A binder for this site on an AMP-binding protein from Pseudoalteromonas byunsanensis has to deal with mixed chemistry. Leucine, isoleucine and aromatic side chains offer greasy surface to cover, but they lie among polar and charged groups that give up water only at a cost. The binder is a helical miniprotein of 72 residues. Every structure and every statement about binding here comes from computational prediction, not from measurement.

Target sequence: MHYKKNNINQIDASIPEEHYTKLVFEWNDTDKAYPQANTLAQLFSAQAQLCPDAIALVYEHEQVSYQALDDASNRLAREIRAQYLASHGHALTPGTLIGVYLERSVNMVVSILAVLKAGGAYVPLSPEYPHARIEYILDDTATGLIVTEPHHQAQLAQWLEQDTMAMVSASTAWS

Starting binder: MSPRALFFQLFLEVLLRYLQGPGEEEDEEPFKKEFTERFMKFFEEYSEGMSEEEREQLKRLFKAFFEAFFGH

Here is the predicted structure of the unmutated complex.
């Protein structure tokens, strides 16, 4: 379901906001007529090739260029696919749910991009969530691989008691 | 900076700051709303200076973002 209700019109009668709402829904409705678009991951990589040295992300005291993000997420995407295959005995297929268990960080962004590049679908797993919520999400999604960091892996393994749950360290993006 | 580069800065910033919000089944709604509002403000602010082709490229990026994160 797309966002199509008149709630935006009710909230603010401003012409620009009504125009926003109509544009968003009209774009979604007319996208069928457009030529096949590249995926978000492909479009990001294309942008990185155009401006590799430009700063794409600033967080706290870190600045990360487009090329650094593209390279790191490509490397992590390859690791995700390899580890998924090794753990499950079959290749990751489009739309496969991949959890990301990381604090807000550059590595969280790299990992989300890597999941998309691997062909997976992102499942949010904040370390700030209560343990029971993490279990619920993983059970509900049947997630078979989590991208995380070494300092979380032992805790996750202890909580999950699952032999088929693969874990990948986001730090491998930078090696 | 080109409009595409500005879009990806916005995308990555919203991803970093607003993804994985409060832990309810509808965690996507605050993120979805925030990105949509920021994108539309960005698009409106820069659209007069863009060619028709640049505007279409930004619409395609917005669609690709929605498919990646909300195309369930």

In the starting model, the binder's first helix runs from target Q47 and Y66 to target R104, and the following loop meets target Y122. The second helix lies against target Y20, V24 and W27, while the third reaches target W27, L40 and I112. Each mutant is made from the reference, the best design so far, and compared with it. Substitutions always refer to the binder.

The A64E mutant is predicted to bind the target far less tightly than the reference. A64, in the third helix, only grazes target L40, and with glutamate there the binder finds no reliable placement. A carboxylate beside a leucine would shed water without gaining a partner, which may be the cost.

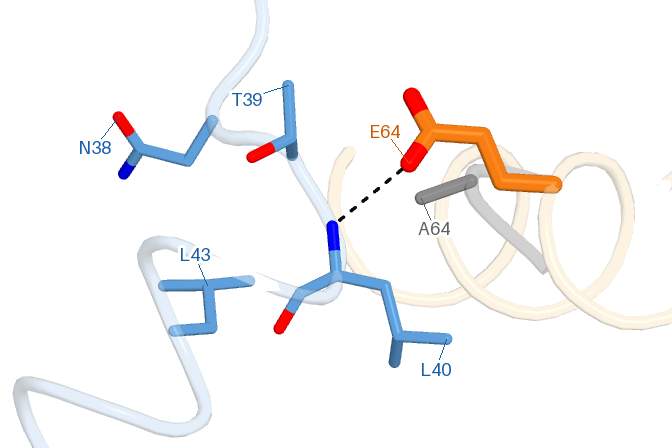
A64E near target T39, L40 and L43, with the old side chain in gray, the new one in orange and target residues in blue. Here and below, any dashes link polar atoms that lie close in one sampled model; a bond that most other predictions lack is treated as absent in the text.

Under K41L, A68Y and F69M together, the modelled interface becomes weaker. In the reference, K41 of the second helix has no lasting target contact, A68 brushes target L40 and L116, and F69 rests on target I112, L116 and Y122. The mutant's pose is uncertain. Crowding at 68 and loss of the ring at 69 are both plausible causes, but cannot be separated.

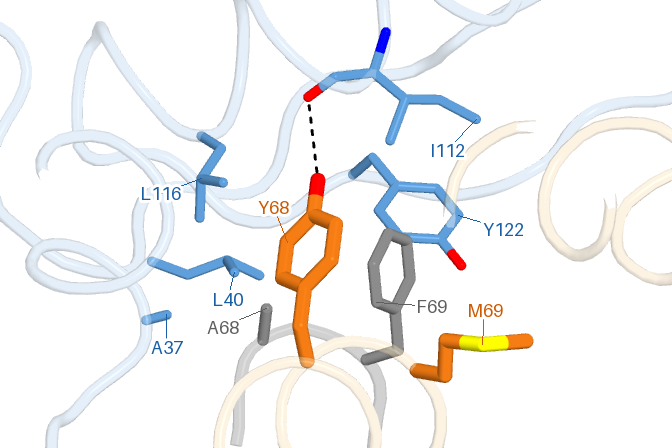
A68Y and F69M with target L40, I112, L116 and Y122.

Relative to the reference, F8H is predicted to disfavor complex formation strongly. F8, in the first helix, nestles among target L40, L43, F44, Q47 and Y66, whereas the histidine mutant has no dependable pose. Imidazole is smaller and more polar than phenyl, and probably suits this largely nonpolar patch poorly.

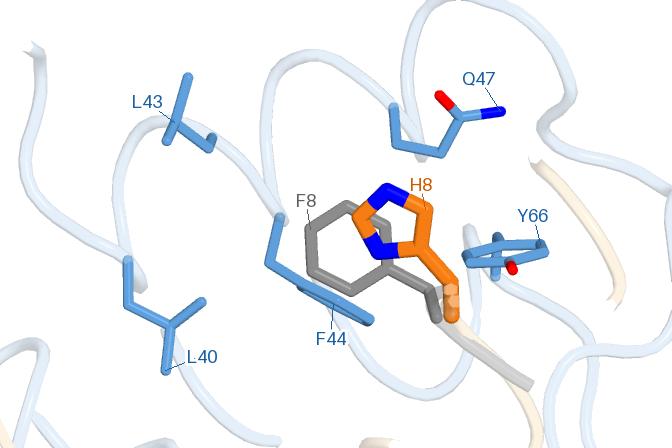
F8H laid onto the reference pose, with target L40, L43, F44, Q47 and Y66.

According to the structural model, Y18W decreases binding. Y18, at the end of the first helix, makes only glancing contact with target R104, yet the mutant cannot be placed with confidence. So slight a contact does not explain the loss.

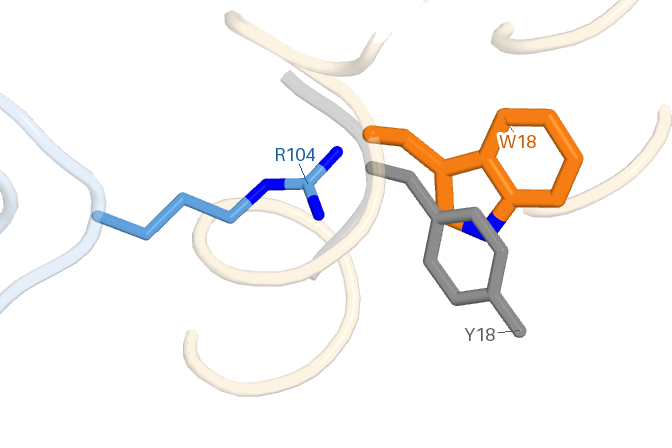
Y18W beside target R104.

The E24K mutant probably binds less tightly in the prediction, though the call is uncertain. Loop residue E24 skims target R133, and the lysine keeps no consistent contact. The pose moves, bringing binder T36 onto target Y20. Reversing a charge near an arginine could replace a weak attraction with repulsion.

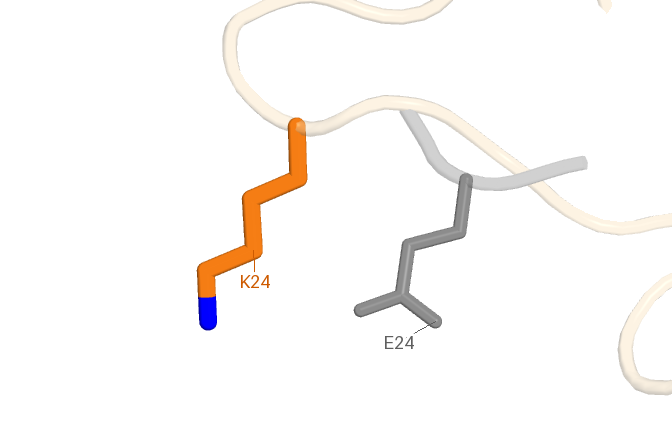
E24K, with the old binder laid onto the new pose and no target residue close enough to be drawn.

Under F65E, the predicted interface becomes much weaker. F65, in the third helix, lies against target L40, and the glutamate mutant has no trustworthy pose. As at position 64, the likely problem is a charge pressed against a hydrocarbon side chain.

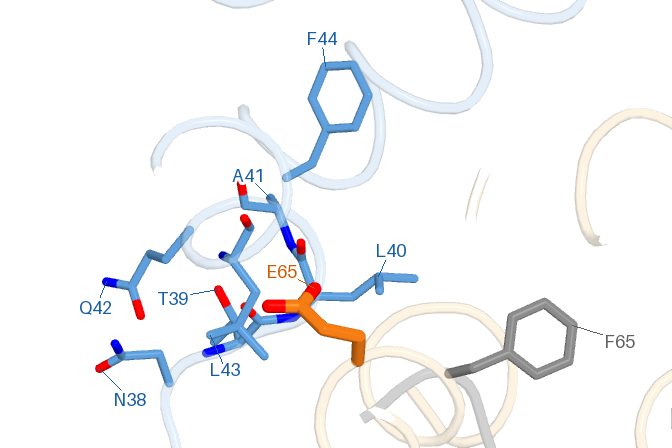
F65E laid onto the reference pose, with target residues N38 to F44, including L40.

Compared with the reference, F11W appears in the model to work strongly against complex formation. F11, in the first helix, contacts target L40 and L113, while no clear pose emerges with tryptophan. Both residues are aromatic, so the larger indole may simply not fit.

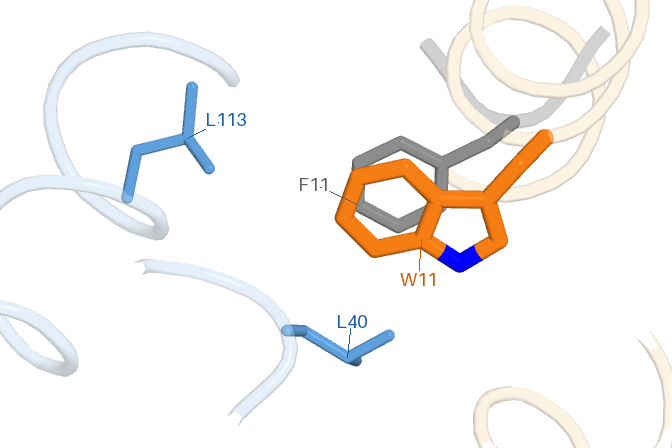
F11W with target L40 and L113.

By the structural model, the combination of Q20F, M40Q and R60K sharply decreases binding. Loop residue Q20 hydrogen-bonds to target Y122 and leans on target P124. Binder M40, in the second helix, covers target Y20, L23, V24 and W27, and R60, in the third, has no regular partner. The mutant's placement is unreliable. It loses both a polar loop side chain and a greasy helix side chain, and either could matter.

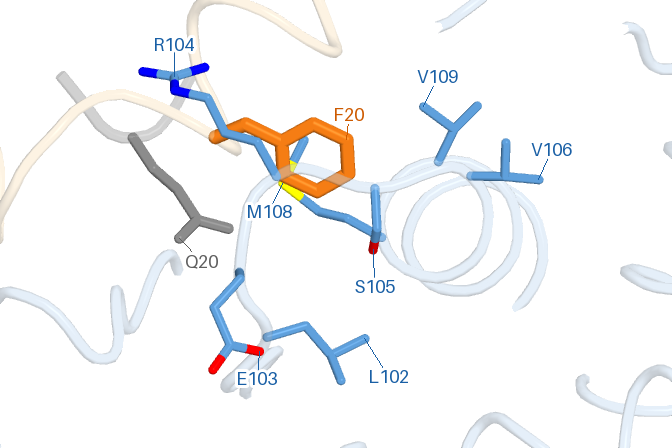
Q20F laid onto the reference pose, with target E103, R104, S105, M108 and their neighbors.

The Y18F mutant is expected to bind less tightly than the reference. Phenylalanine grazes target R104 just as tyrosine does, and binder T36 gains contact with target Y20. The contacts give no reason for the decline. Both replacements at 18 lack the phenolic hydroxyl, so that group may have a role that is not evident here.

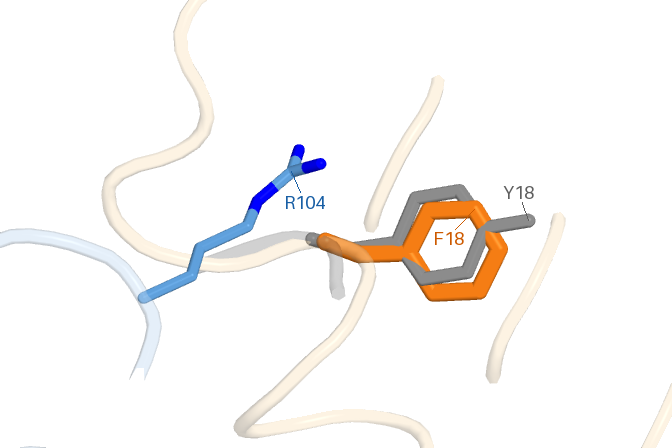
Y18F beside target R104.

With M40R, F43Y and K63R, the computed interface becomes stronger. In the second helix, R40 keeps only target L23 from the methionine's contacts, and Y43 stays on target W27. In the third, R63 lies against target W27 and Y34, where lysine had no settled partner. The pose shifts: binder A5 gains packing on target Y66 and binder F66 on target N28, while contacts with target L113, I112 and V24 are lost. A flat guanidinium suits aromatic neighbors and may help, although no substitution is isolated. This mutant becomes the reference, and all three are carried forward.

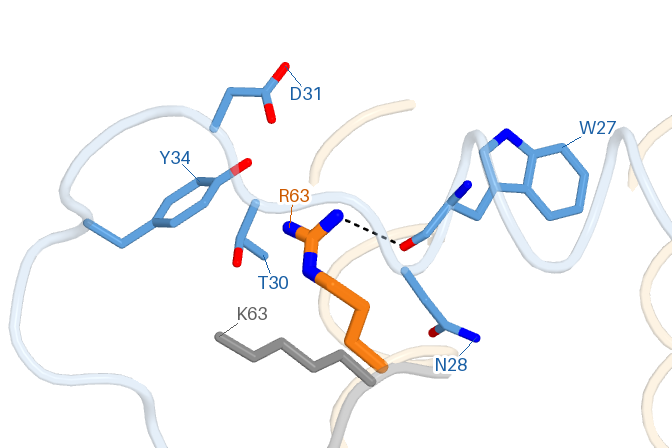
K63R with target W27, N28, D31 and Y34.

Relative to the new reference, F8I, L19G and E24S together seem to leave predicted complex formation unaffected. I8 retains the phenylalanine's partners except target L40. In the loop, G19 exchanges the leucine's packing on target Y122 for a backbone hydrogen bond, and S24 still skims target R133. As the pose moves, binder F11 and L12 gain nonpolar contacts, but binder A5 and Q9 lose hydrogen bonds to target Y66 and I55. Gains and losses may cancel, and the reference stays.

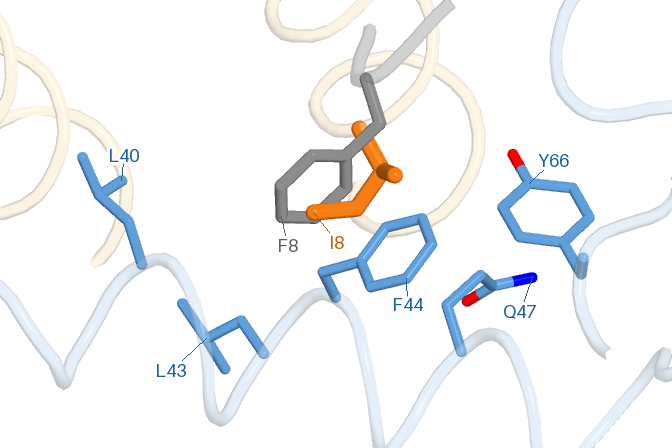
F8I with target L40, L43, F44, Q47 and Y66.

According to the model, M1Q, L16I and F70Y jointly cause a large decrease in binding. Position 1 remains marginal near target I55, and position 70 holds no contact with either ring. In the first helix, I16 keeps target Y59, S105 and V109 and adds M108, but gives up target L57 and the backbone hydrogen bond to target R104. Binder K59 and F66 also lose contacts. Branching close to the helix backbone is a reasonable suspect, though it is not tested alone.

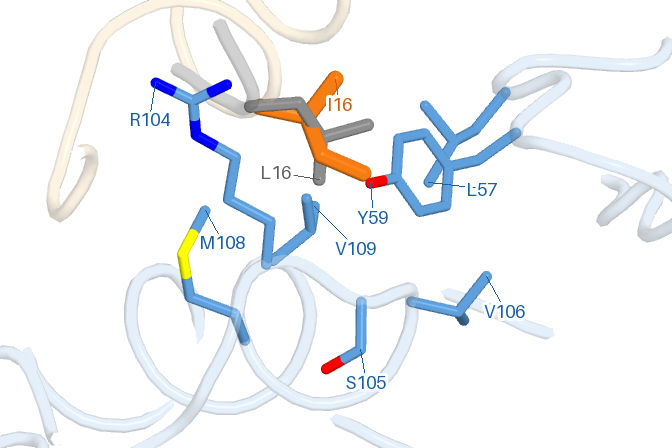
L16I with target L57, Y59, R104, S105, M108 and V109.

The mutant carrying M1W, G21N and R60M is predicted to bind far less tightly. W1 loses the methionine's light touch on target A54 and I55. Loop residue N21 still brushes target R104 but no longer Y129, and position 60 trades a faint contact with target L43 for one with P35. Elsewhere some packing is gained, while binder Q9 loses its hydrogen bond to target I55 and binder F66 leaves target N28. These modest changes do not readily account for so large a drop.

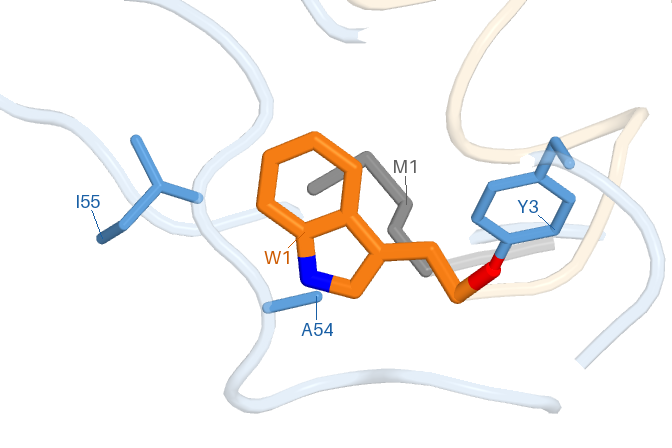
M1W with target Y3, A54 and I55.

Under F65M, the interface is predicted to become stronger. Methionine covers target L40, as phenylalanine did, but the pose adjusts. Binder R63 forms a salt bridge with target D31, binder R40 reaches target Y20, and binder L16 gains packing on target R104 while leaving L57. Binder A5 and F62 lose packing on target Y66 and W27. Taken with F65E, this suggests that position 65 needs a nonpolar side chain, and that a flexible one lets the helices settle better. F65M joins the reference.

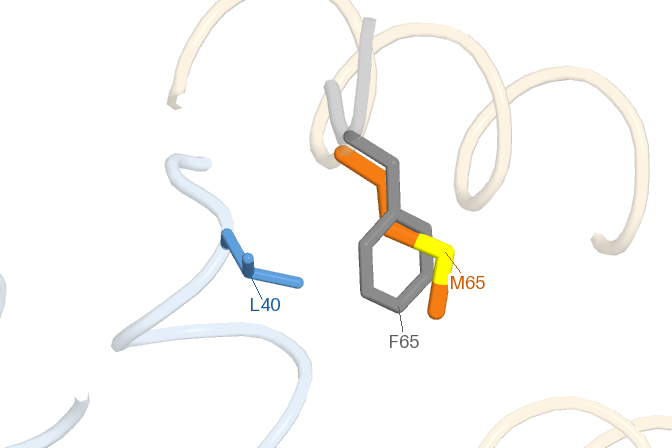
F65M against target L40.

Against this reference, F8V seems in the model to disfavor complex formation heavily. F8 still spans target L40, L43, F44, Q47 and Y66, and with valine no credible pose is found. Valine is nonpolar but probably too short to cover the patch, and its branching is also less favorable in a helix.

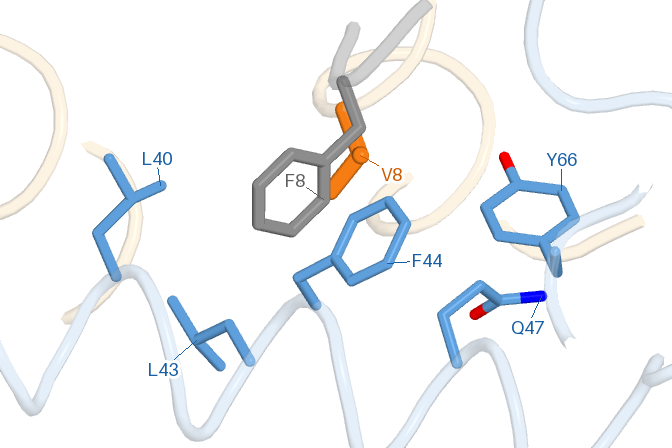
F8V with target L40, L43, F44, Q47 and Y66.

In the structural model, G21D, T36W and R63K together decrease binding. D21 forms a salt bridge with target R104, which glycine only brushed. W36, in the second helix, spreads over target I11, Y20 and V24, well beyond the threonine's reach. K63, however, moves to target N28 and loses the salt bridge with target D31. The cost could lie there or in replacing a flexible loop glycine, but the new contacts evidently do not offset it.

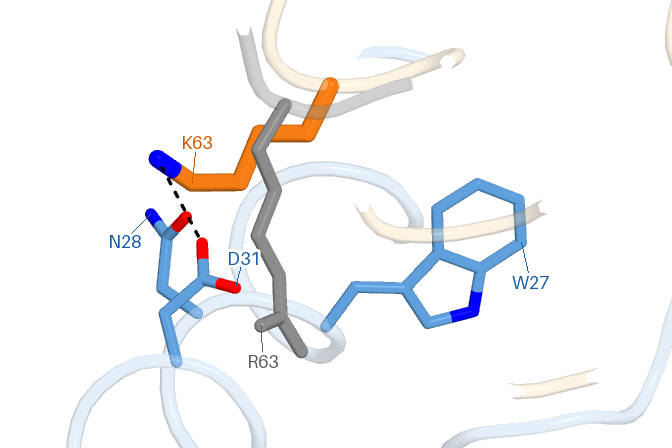
R63K with target W27, N28 and D31.

The L19G mutant is predicted to bind more tightly than the reference. Side-chain packing on target Y122 again gives way to a backbone hydrogen bond. The pose changes so that binder L15 regains target I112 and binder Q20 lies against target E103 and R104. Binder L16 loses packing on target R104, binder F39 leaves target W27, and the salt bridge to target D31 opens. Glycine may free the loop to approach with its backbone. The earlier neutral result included other substitutions on a different reference; here L19G stands alone and is kept.

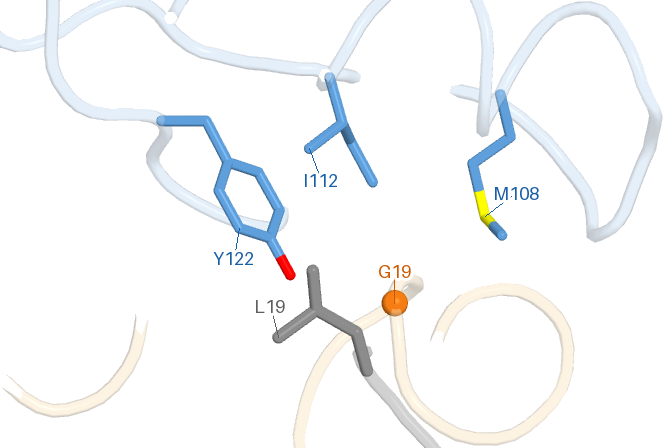
L19G with target M108, I112 and Y122.

Under F8V, now on the reference containing G19, the modelled interface becomes weaker. Valine touches target L43, F44, Q47 and Y66 but, like isoleucine, misses L40. Binder F11 and L12 pick up contacts in a shifted pose, while binder A5 and Q9 lose their hydrogen bonds to target Y66 and I55. The helix appears to reseat around the smaller side chain at the expense of those bonds, and F8 is retained.

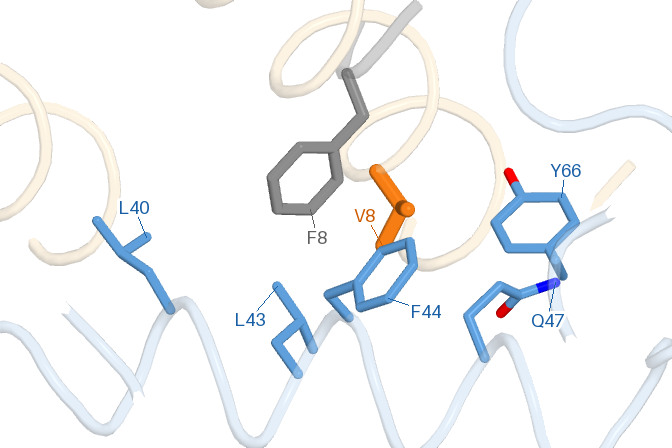
F8V in the G19 background, with target L40, L43, F44, Q47 and Y66.

The best design overall carries L19G, M40R, F43Y, K63R and F65M. It is predicted to bind far better than the starting binder, and its interface is modelled with confidence.

Final binder: MSPRALFFQLFLEVLLRYGQGPGEEEDEEPFKKEFTERFRKFYEEYSEGMSEEEREQLKRLFRAMFEAFFGH

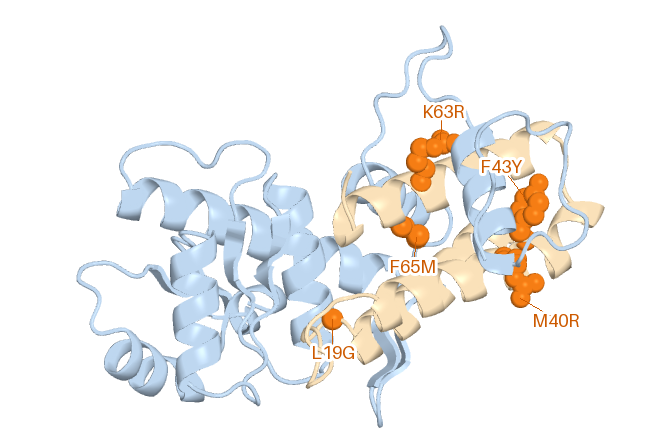
The whole final complex, with the target in pale blue, the binder in pale orange and side chains that differ from the start as orange spheres.

The predictions favor well-fitted nonpolar cover around target L40, supplied by binder F8, F11, A64, M65, A68 and F69. Phenylalanine is the best-supported choice at 8, where it also reaches target L43, F44 and Y66, and it beats tryptophan at 11. Flexible methionine is preferred at 65. Binder L15 and F69 cover target I112, and L16 lies on target L57, Y59 and V109.

Polar contacts border this core. Binder R4, A5 and Q9 hydrogen-bond to target Q47, Y66 and I55, and binder L16 and R17 make backbone hydrogen bonds with target R104. The loop does best with glycine at 19, and it meets target Y122, S126, Y129 and R133 through backbone hydrogen bonds. Binder R40 ends up on target Y20, and binder F62, R63 and F66 on target F25, though R40, Y43 and R63 are supported only as a set.

The models argue against glutamate at 64 or 65, histidine or valine at 8, extra bulk at 11, replacing Y18 with another aromatic and, less firmly, a positive charge at 24 near target R133.